This site on an ATPase from a Lentimicrobiaceae bacterium sets greasy helical surfaces beside charged side chains and loops with exposed backbone. A binder has to cover the nonpolar parts while finding partners for the polar groups it takes away from water. The binder here is a 126-residue nanobody, numbered sequentially along its chain rather than by an antibody scheme. All structures, and all judgements of whether binding rises, falls or holds, are computed rather than measured.

Target sequence: MFKVAITGPESTGKSTLAEKLAHHYKTDFVPEYSRTYLENFEGRYTEDDVVEIAKGQHNLILEEERKLSAKTQQVTSLLIADTEIVVCKIWVEYVFKHSNTIIDEILKQQDFDLYLLCDIDLPWTYDPLRENPNIEERKELFEIYRNTLEQMKVPFEIVSGDNEVRVNNAIKVIEKYRHE

Starting nanobody: QVQLQESGGGLVQAGGSLRLSCAASERTSSFAEVGWFRQGPGKEREFAAAIQAFFGNPYYADSVKGRFTISRDNDKNTVYLQMNSLKPDDTAVYYCAAADPNSSDGTPTESDYDYWGQGTQVTVSS

Predicted starting complex, target first:
């Protein structure tokens, strides 16, 4: 089984990429558990909720892995996850300004074969004056993701471009890593 | 030195709408939470709405659910409160507030928030 995680900052097209990859490979993807958890959530989330989200996301990935392994004809099956535990690590550290040992322990159990880091979609504008400070924040988050993946010493590739270009580049990268 | 500046208050007839703005001297996502409180005449300051950094659904006091919408504009370091279907009971000074990390769980209270704006008056006439 080959396991691919799609990760990166918010609003970088992760879920769209996951859907399109799943369609191309004629499989499903593991959705981002935080959306389900928070959709029905009332009130303020806490650090403990991020821990529960990490546990839930990890369990969804494990359940999908078991389902794909039960399909005995597909030993080279592809598991696609729309996010994983790195997002929870970055989330707790970014918002609460410290690490969480439970999340870090769950992250050590992760064994994806490839991480696809979604690039930020920066507008191309001729601009002799710099005027958009929120682009710096998105770049900062992207660098945090990249540095985290580097420190984990896991295989990852940055996927760039729009809809069709991004999907085609992701497929190319997945096939490269699957056949090594 | 964090600074928060509210704007957009004013006089409006019942059933009308207003949009409040809170401009922050720092990125609003660098706070764990940003929100709005209000203080009506002769009343204590009460929670109205908040939004948390990174991931988080906006959340609201029961008295404003379905009428008020809190949102962010990351490009402008600004949080908005869109107030629709306004009632005379919504007459208050509206305060923007921000919280450093380690906010407690549960319903937000004033003690959860570290930084406060000066307030902007909203008056809803009958």
């Amino acid at each position: 089984m080959f396991k691919v995680a799609i990760t990166g900052p918010e609003s970088t097209g992760k879920s769209t990429l996951a859907e399109k990859l799943a369609h191309h490979y004629k499989t499903d993807f593991v959705p981002e558990y935080s959306r389900t958890y928070l959709e029905n959530f009332e009130g303020r989330y806490t650090e403990d909720d991020v821990v529960e989200i990490a546990k839930g996301q990890h369990n969804l990935i494990l359940e999908e892995e078991r389902k794909l392994s039960a399909k005995t004809q597909q030993v080279t099956s592809l598991l696609i996850a729309d996010t994983e535990i790195v997002v929870c690590k970055i989330w707790v550290e970014y918002v609460f300004k410290h690490s969480n040992t439970i999340i870090d322990e769950i992250l050590k159990q992760q064994d994806f074969d490839l991480y696809l880091l979604c690039d930020i979609d920066l507008p191309w504008t001729y601009d002799p004056l710099r005027e958009n400070p929120n682009i710096e924040e998105r770049k900062e988050l992207f660098e945090i993701y990249r540095n985290t993946l580097e420190q984990m010493k896991v295989p990852f590739e940055i996927v760039s471009g729009d809809n069709e270009v991004r999907v085609n580049n992701a497929i190319k990268v997945i096939e490269k890593y699957r056949h090594e | 030195q964090v600074q928060l500046q509210e704007s957009g208050g004013g006089l409006v007839q019942a059933g009308g709408s207003l949009r409040l703005s809170c401009a922050a001297s720092e990125r609003t996502s660098s706070f764990a939470e940003v929100g709005w409180f209000r203080q009506g005449p002769g009343k204590e300051r009460e929670f109205a709405a908040a939004i948390q950094a990174f991931f988080g659904n906006p959340y609201y006091a029961d008295s404003v659910k379905g009428r008020f919408t809190i949102s962010r504009d990351n490009d402008k370091n600004t949080v908005y409160l869109q107030m629709n279907s306004l009632k005379p009971d919504d007459t208050a000074v509206y305060y923007c507030a921000a919280a450093d990390p380690n906010s407690s769980d549960g319903t937000p209270t004033e003690s959860d928030y570290d930084y406060w704006g000066q307030g902007t008056q909203v008056t809803v006439s009958s």

At the start, the binder's CDR2 loop sets Phe54 against target Val87, Ile90, Trp91, Tyr94 and Val95, while binder Glu33 and Asp112 form salt bridges with target Arg44. Each variant is made from, and compared with, the incumbent, the best design so far.

## Variant 1: positions 55 and 104

With phenylalanine 55 to tyrosine (CDR2) and serine 104 to leucine (CDR3), predicted recognition of the target is better. The ring still lies against target Glu10, Ser34, Leu38 and Trp91, and Tyr55 now hydrogen-bonds to target Glu32 and Ser34, replacing a backbone bond to target Tyr45. A hydroxyl plausibly suits this partly polar pocket. Leu104 also rests on target Arg44, which serine only grazed, so the credit cannot be divided. Both replacements carry forward.

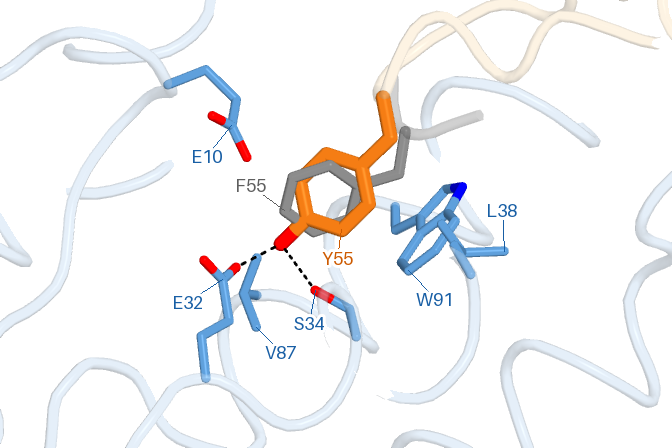
Phenylalanine 55 to tyrosine, old side chain gray and new orange, with target Glu32, Ser34, Leu38 and Trp91 in blue. Only one of the repeated predictions is pictured each time, with dashes for its possible hydrogen bonds; some don't hold up in repeat predictions, and the text doesn't count them.

## Variant 2: position 57

Following asparagine 57 to histidine (CDR2), the complex shows improved predicted binding. His57 keeps asparagine's hydrogen bond to the backbone of target Gly43 and its contact with target Tyr45, and adds target Phe41. The imidazole probably helps by offering both a polar nitrogen and a flat face for aromatic neighbours. This becomes the incumbent.

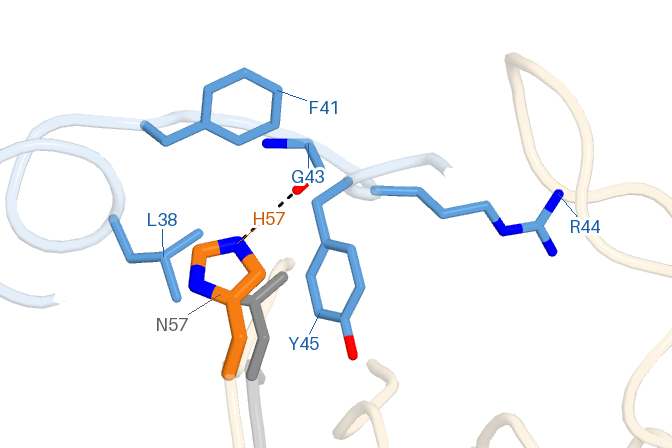
Asparagine 57 to histidine beside target Phe41, Gly43 and Tyr45.

## Variant 3: positions 101, 106 and 113

Proline 101 to methionine, glycine 106 to tyrosine and tyrosine 113 to aspartate, all in CDR3, are predicted to make the nanobody bind worse. Met101 extends from target Lys97 to Tyr94 and Val95, and Tyr106 reaches target Phe96, while Asp113 has no lasting contact. Target Arg44, however, loses its bond to binder Tyr59 and its salt bridge to binder Asp112, which may outweigh the added nonpolar contact. The incumbent stays.

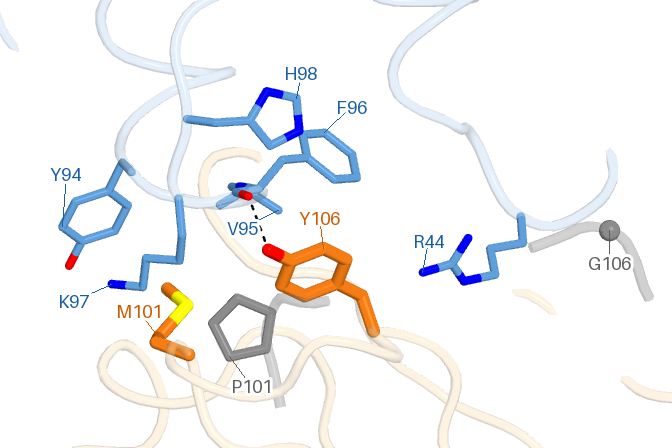
Proline 101 to methionine and glycine 106 to tyrosine near target Tyr94, Val95, Phe96 and Lys97.

## Variant 4: positions 55, 57 and 113

With tyrosine 55 to tryptophan, histidine 57 to tryptophan and tyrosine 113 to aspartate, predicted recognition is far poorer. Trp55 occupies the same pocket without the hydrogen bonds to target Glu32 and Ser34. Trp57 keeps the bond to target Gly43 but trades Phe41 for Leu38. As in the previous variant with Asp113, binder Asp112 loses its bridge to target Arg44. Larger rings apparently do not repay these losses, and nothing is kept.

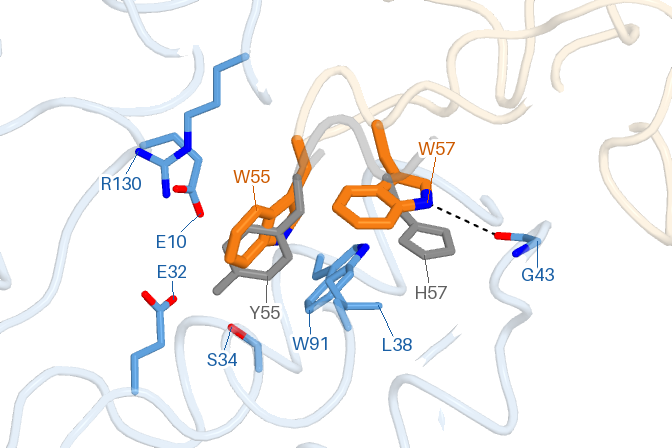
Tyrosine 55 and histidine 57 to tryptophan, with target Glu32, Ser34, Leu38 and Gly43.

## Variant 5: positions 32 and 59

Following alanine 32 to asparagine (CDR1) and tyrosine 59 to proline (CDR2), predicted binding is severely impaired. Asn32 reaches target Phe96, but proline cannot reproduce tyrosine's contact with target Gly43 or its hydrogen bond to Arg44. Binder Phe54 also leaves target Val87 and Ile90, suggesting a wider disturbance of CDR2. The variant is dropped.

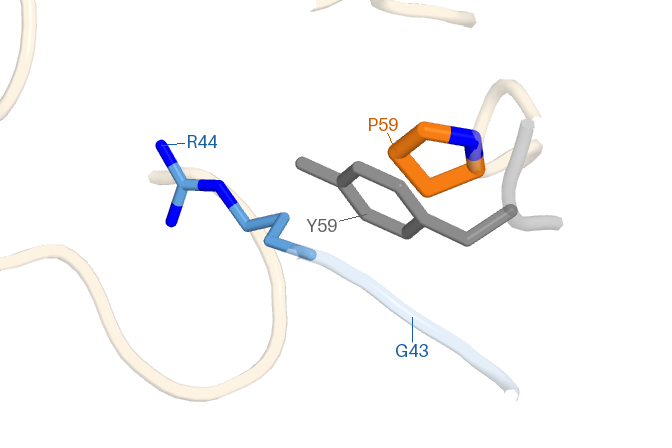
Tyrosine 59 to proline beside target Gly43 and Arg44.

## Variant 6: positions 29 and 105

Serine 29 to phenylalanine (CDR1) and aspartate 105 to glutamate (CDR3) are expected to make the nanobody bind far worse. Phe29 gives up serine's hydrogen bond to target Glu137 and finds no stable partner, and binder Arg27 loses its salt bridge to target Glu140. Glu105 retains the backbone bond to target Arg44. Lost polar contacts in CDR1 are a plausible, though unisolated, cause. The incumbent stands.

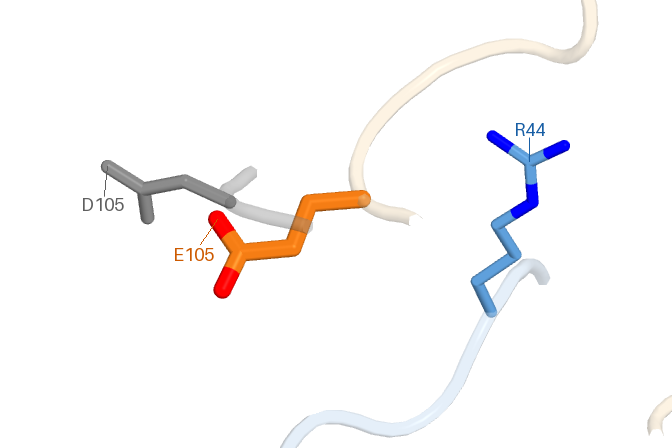
Aspartate 105 to glutamate beside target Arg44.

## Variant 7: positions 53, 57 and 104

With alanine 53 to isoleucine (CDR2), histidine 57 to asparagine and leucine 104 to glutamate, predicted recognition is poorer. Ile53 loses the backbone bond to target Tyr45, perhaps because a branched side chain fits badly there. Asn57 surrenders target Phe41, undoing the earlier gain. Glu104 bonds to target Arg44 through its backbone, without forming a salt bridge. None is retained.

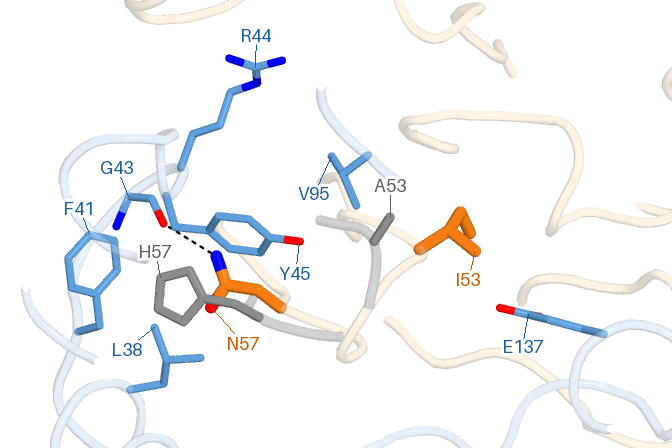
Histidine 57 to asparagine and alanine 53 to isoleucine near target Phe41, Gly43 and Tyr45.

## Variant 8: positions 101 and 104

Following proline 101 to lysine and leucine 104 to asparagine, the complex shows improved predicted binding. Lys101 lies against target Lys97, as proline did. Asn104 leaves target Arg44, hydrogen-bonds to both the side chain and backbone of target Glu47, and touches Phe96. Binder Asn102 gains a backbone-to-backbone bond with target Val95. The amide at 104 suits an acidic partner, though removing proline may also free the loop. Both enter the incumbent.

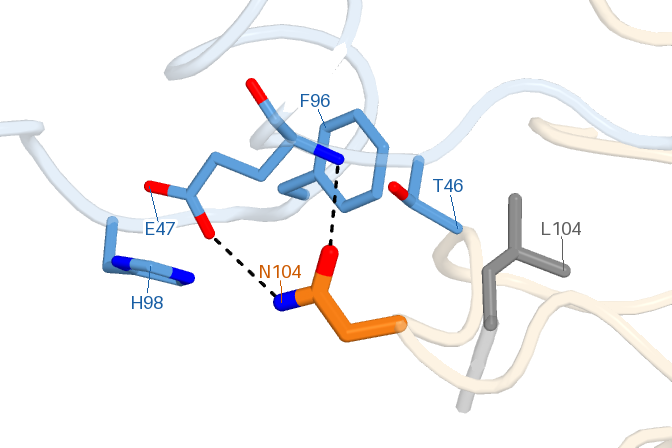
Leucine 104 to asparagine near target Glu47 and Phe96, with the old binder laid onto the new pose.

## Variant 9: positions 32, 57 and 106

Alanine 32 to leucine, histidine 57 to aspartate and glycine 106 to tyrosine are predicted to make the nanobody bind far worse. Leu32 adds target Tyr94, and Tyr106 covers target Phe41, Arg44 and Thr46. Asp57, though, loses histidine's packing and its bond to target Gly43, and a carboxylate may be unwelcome near target Glu39. Binder Phe54 again leaves target Val87 and Ile90. The incumbent stays.

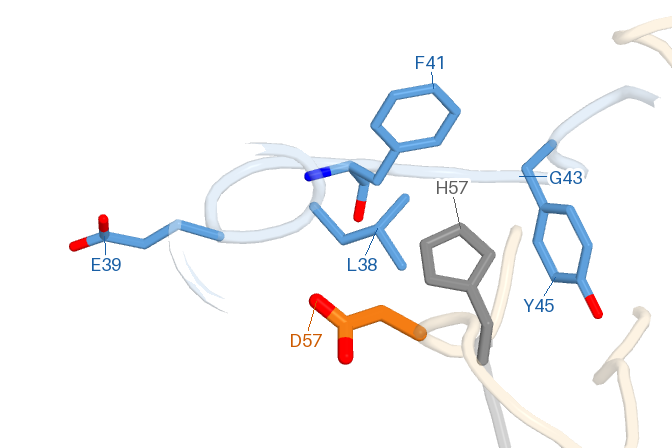
Histidine 57 to aspartate near target Glu39, Phe41, Gly43 and Tyr45.

## Variant 10: positions 30, 59 and 107

With serine 30 to glycine (CDR1), tyrosine 59 to isoleucine and threonine 107 to glycine (CDR3), predicted recognition is poorer. Gly30 loses the hydrogen bond to target Glu137. Ile59 still covers target Gly43 and Arg44 but cannot hydrogen-bond through its side chain. Gly107 gains a backbone bond to that arginine, apparently too little to offset the missing hydroxyls. The variant is set aside.

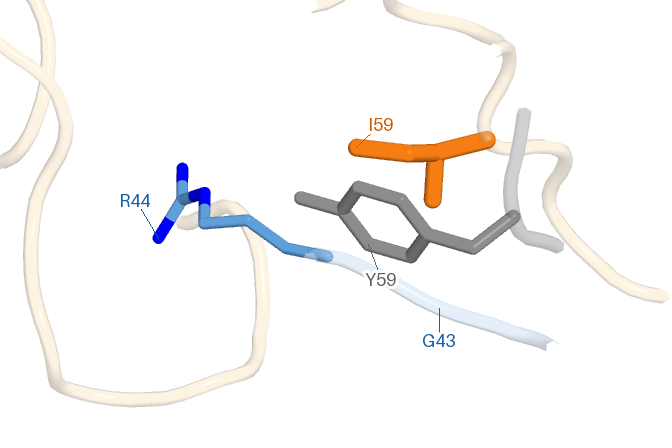
Tyrosine 59 to isoleucine beside target Gly43 and Arg44.

## Variant 11: positions 59, 102 and 105

Following tyrosine 59 to aspartate, asparagine 102 to tyrosine (CDR3) and aspartate 105 to tyrosine, predicted binding is severely impaired. The original residues held target Gly43, Arg44, Val95 and Phe96. The new complex cannot be modelled reliably, so there are no contacts to explain the loss. Nothing carries forward.

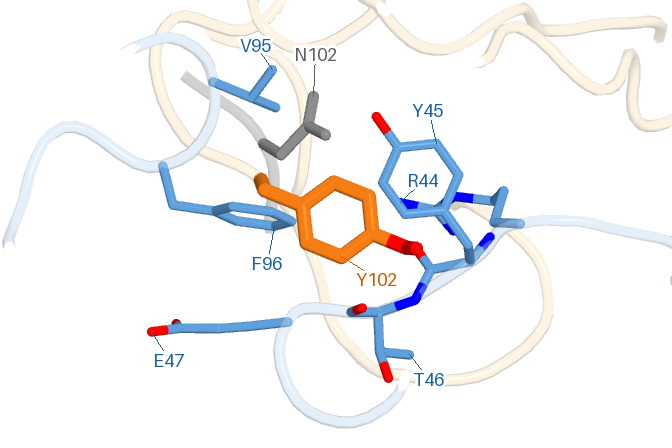
Asparagine 102 to tyrosine near target Arg44, Val95 and Phe96, in an uncertain pose.

## Variant 12: position 100

Aspartate 100 to valine (CDR3) is predicted to make the nanobody bind about the same. Either residue only brushes target Lys97, which suggests that this position contributes little. The incumbent keeps its aspartate.

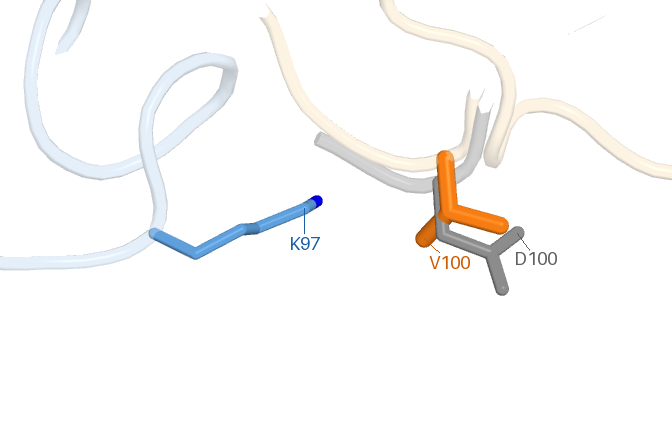
Aspartate 100 to valine near target Lys97.

## Variant 13: positions 58, 102 and 105

With proline 58 to threonine (CDR2), asparagine 102 to glycine and aspartate 105 to serine, predicted recognition is better. Thr58 merely grazes target Asn132. Gly102 sheds side-chain contact with target Val95 and Phe96 but keeps the backbone bond to Val95, and Ser105 keeps its own to target Arg44. Binder Ser103 and Tyr113 now hydrogen-bond to that arginine, so smaller side chains may let CDR3 settle around it. All three are adopted, with no way to credit any one.

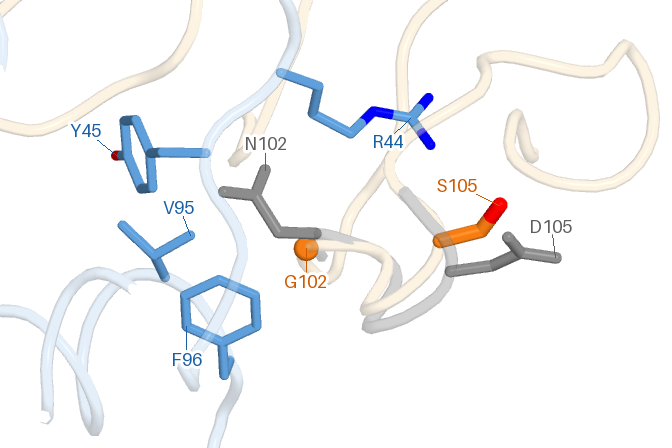
Asparagine 102 to glycine and aspartate 105 to serine near target Arg44, Val95 and Phe96.

## Variant 14: position 102

Following glycine 102 to valine, predicted binding is severely impaired. The backbone bond to target Val95 survives, and valine adds contact with target Arg44. But binder Ser103 loses its bond to that arginine, and binder Asn104 leaves target Phe96. This lone replacement suggests that branching at 102 displaces its neighbours. Glycine stays.

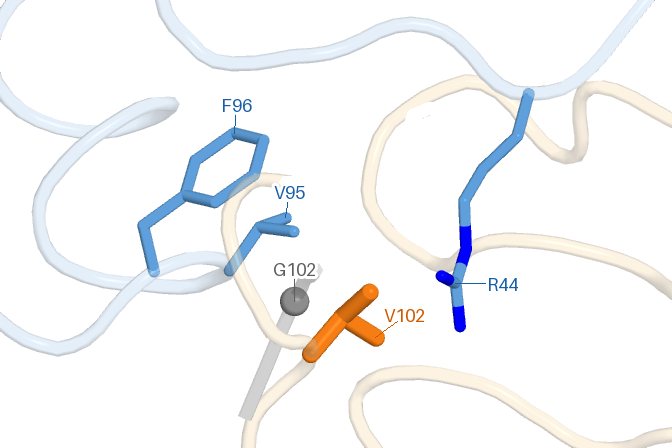
Glycine 102 to valine near target Arg44, Val95 and Phe96.

## Variant 15: positions 51 and 56

Isoleucine 51 to proline and glycine 56 to valine, both in CDR2, are expected to make the nanobody bind far worse. Pro51 loses contact with target Asn132. Val56 meets target Glu10, Asn134, Glu137 and Arg138, but the binder shifts and its Tyr55 parts from target Glu32. Both replacements restrict the backbone, which may reshape the loop. Neither is kept.

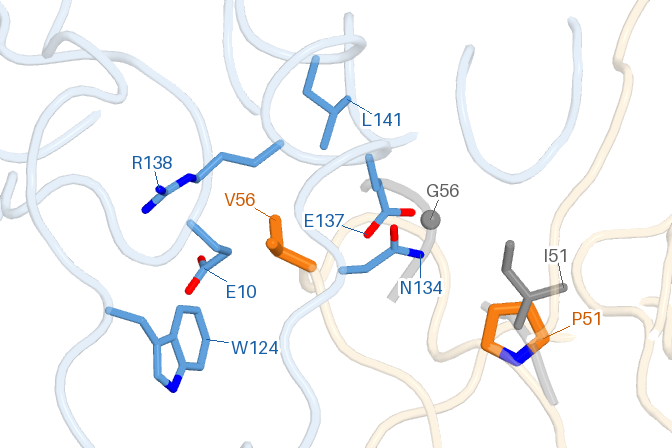
Glycine 56 to valine and isoleucine 51 to proline near target Glu10, Asn134 and Arg138, with the old binder laid onto the new pose.

## Variant 16: positions 102, 105 and 108

With glycine 102 to alanine, serine 105 to arginine and proline 108 to isoleucine (CDR3), predicted recognition is poorer. The backbone bonds at 102 and 105 persist, Ala102 touches target Val95 and Phe96, and Ile108 leans on target Arg44. Arg105 brings like charge near that arginine, and binder Phe54 leaves target Val87, but the contacts give no clear explanation. The incumbent stands.

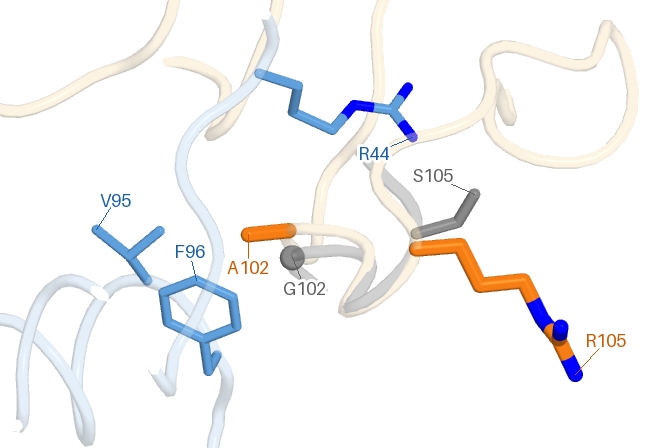
Glycine 102 to alanine and serine 105 to arginine near target Arg44, Val95 and Phe96.

## Variant 17: positions 52, 53 and 104

Following glutamine 52 to phenylalanine (CDR2), alanine 53 to histidine and asparagine 104 to leucine, predicted binding is severely impaired. Phe52 still covers target Arg44 and Tyr45, and His53 meets target Tyr94 and Glu137, but both positions lose their hydrogen bonds to Tyr45. Leu104 forfeits the bonds to target Glu47. These polar partners seem poorly served by packing alone, and the variant is dropped.

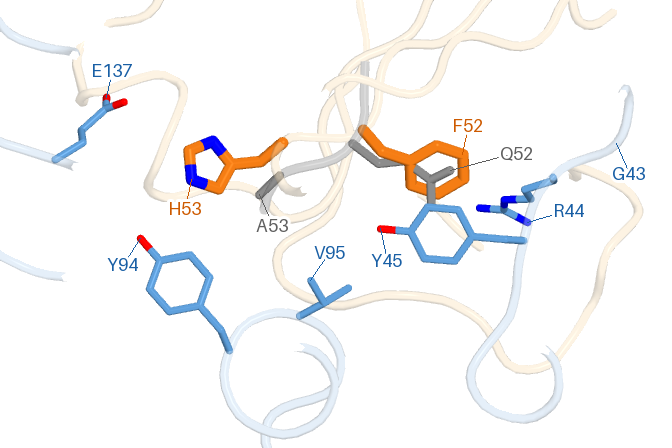
Alanine 53 to histidine and glutamine 52 to phenylalanine near target Arg44, Tyr45, Tyr94 and Glu137.

## What the target wants

The best design is variant 13, with a confidently modelled interface and far better predicted binding than the start. It carries Tyr55, His57, Thr58, Lys101, Gly102, Asn104 and Ser105.

Final nanobody: QVQLQESGGGLVQAGGSLRLSCAASERTSSFAEVGWFRQGPGKEREFAAAIQAFYGHTYYADSVKGRFTISRDNDKNTVYLQMNSLKPDDTAVYYCAAADKGSNSGTPTESDYDYWGQGTQVTVSS

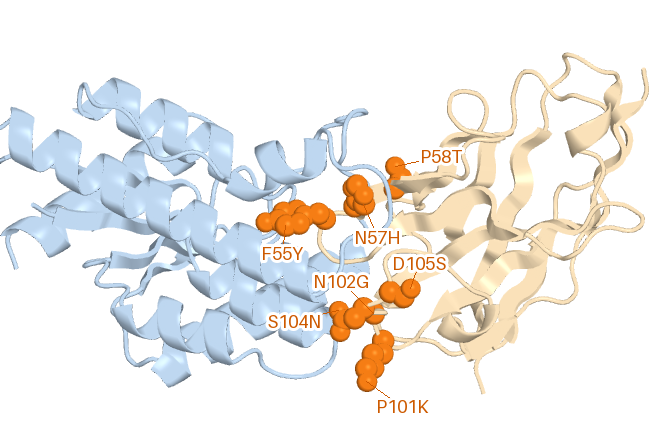
The final complex, target pale blue and binder pale orange, with side chains that differ from the start as orange spheres.

The predictions favor an aromatic CDR2 with well-placed polar groups. Binder Phe54, never itself replaced, fills the hydrophobic patch around target Val87, Ile90 and Trp91. Tyr55 supplies a hydroxyl for target Glu32 and Ser34, and His57 combines packing on target Phe41 and Tyr45 with a bond to Gly43. Binder Gln52 and a small residue at 53 hold target Tyr45.

Target Arg44 is best surrounded by acids and hydroxyls, supplied by binder Glu33, Asp112, Tyr59, Ser103 and Tyr113. In CDR3 the predictions favor glycine at 102, bonded to the backbone of target Val95, and an amide at 104 for target Glu47.

They disfavor valine at 102 and, less certainly because the replacements came in groups, bulk at 53 or 56, proline at 51, aspartate at 57 or 113, and any of the tested substitutes for Tyr59. Above all, added packing that costs existing hydrogen bonds is predicted to be a poor trade at this site.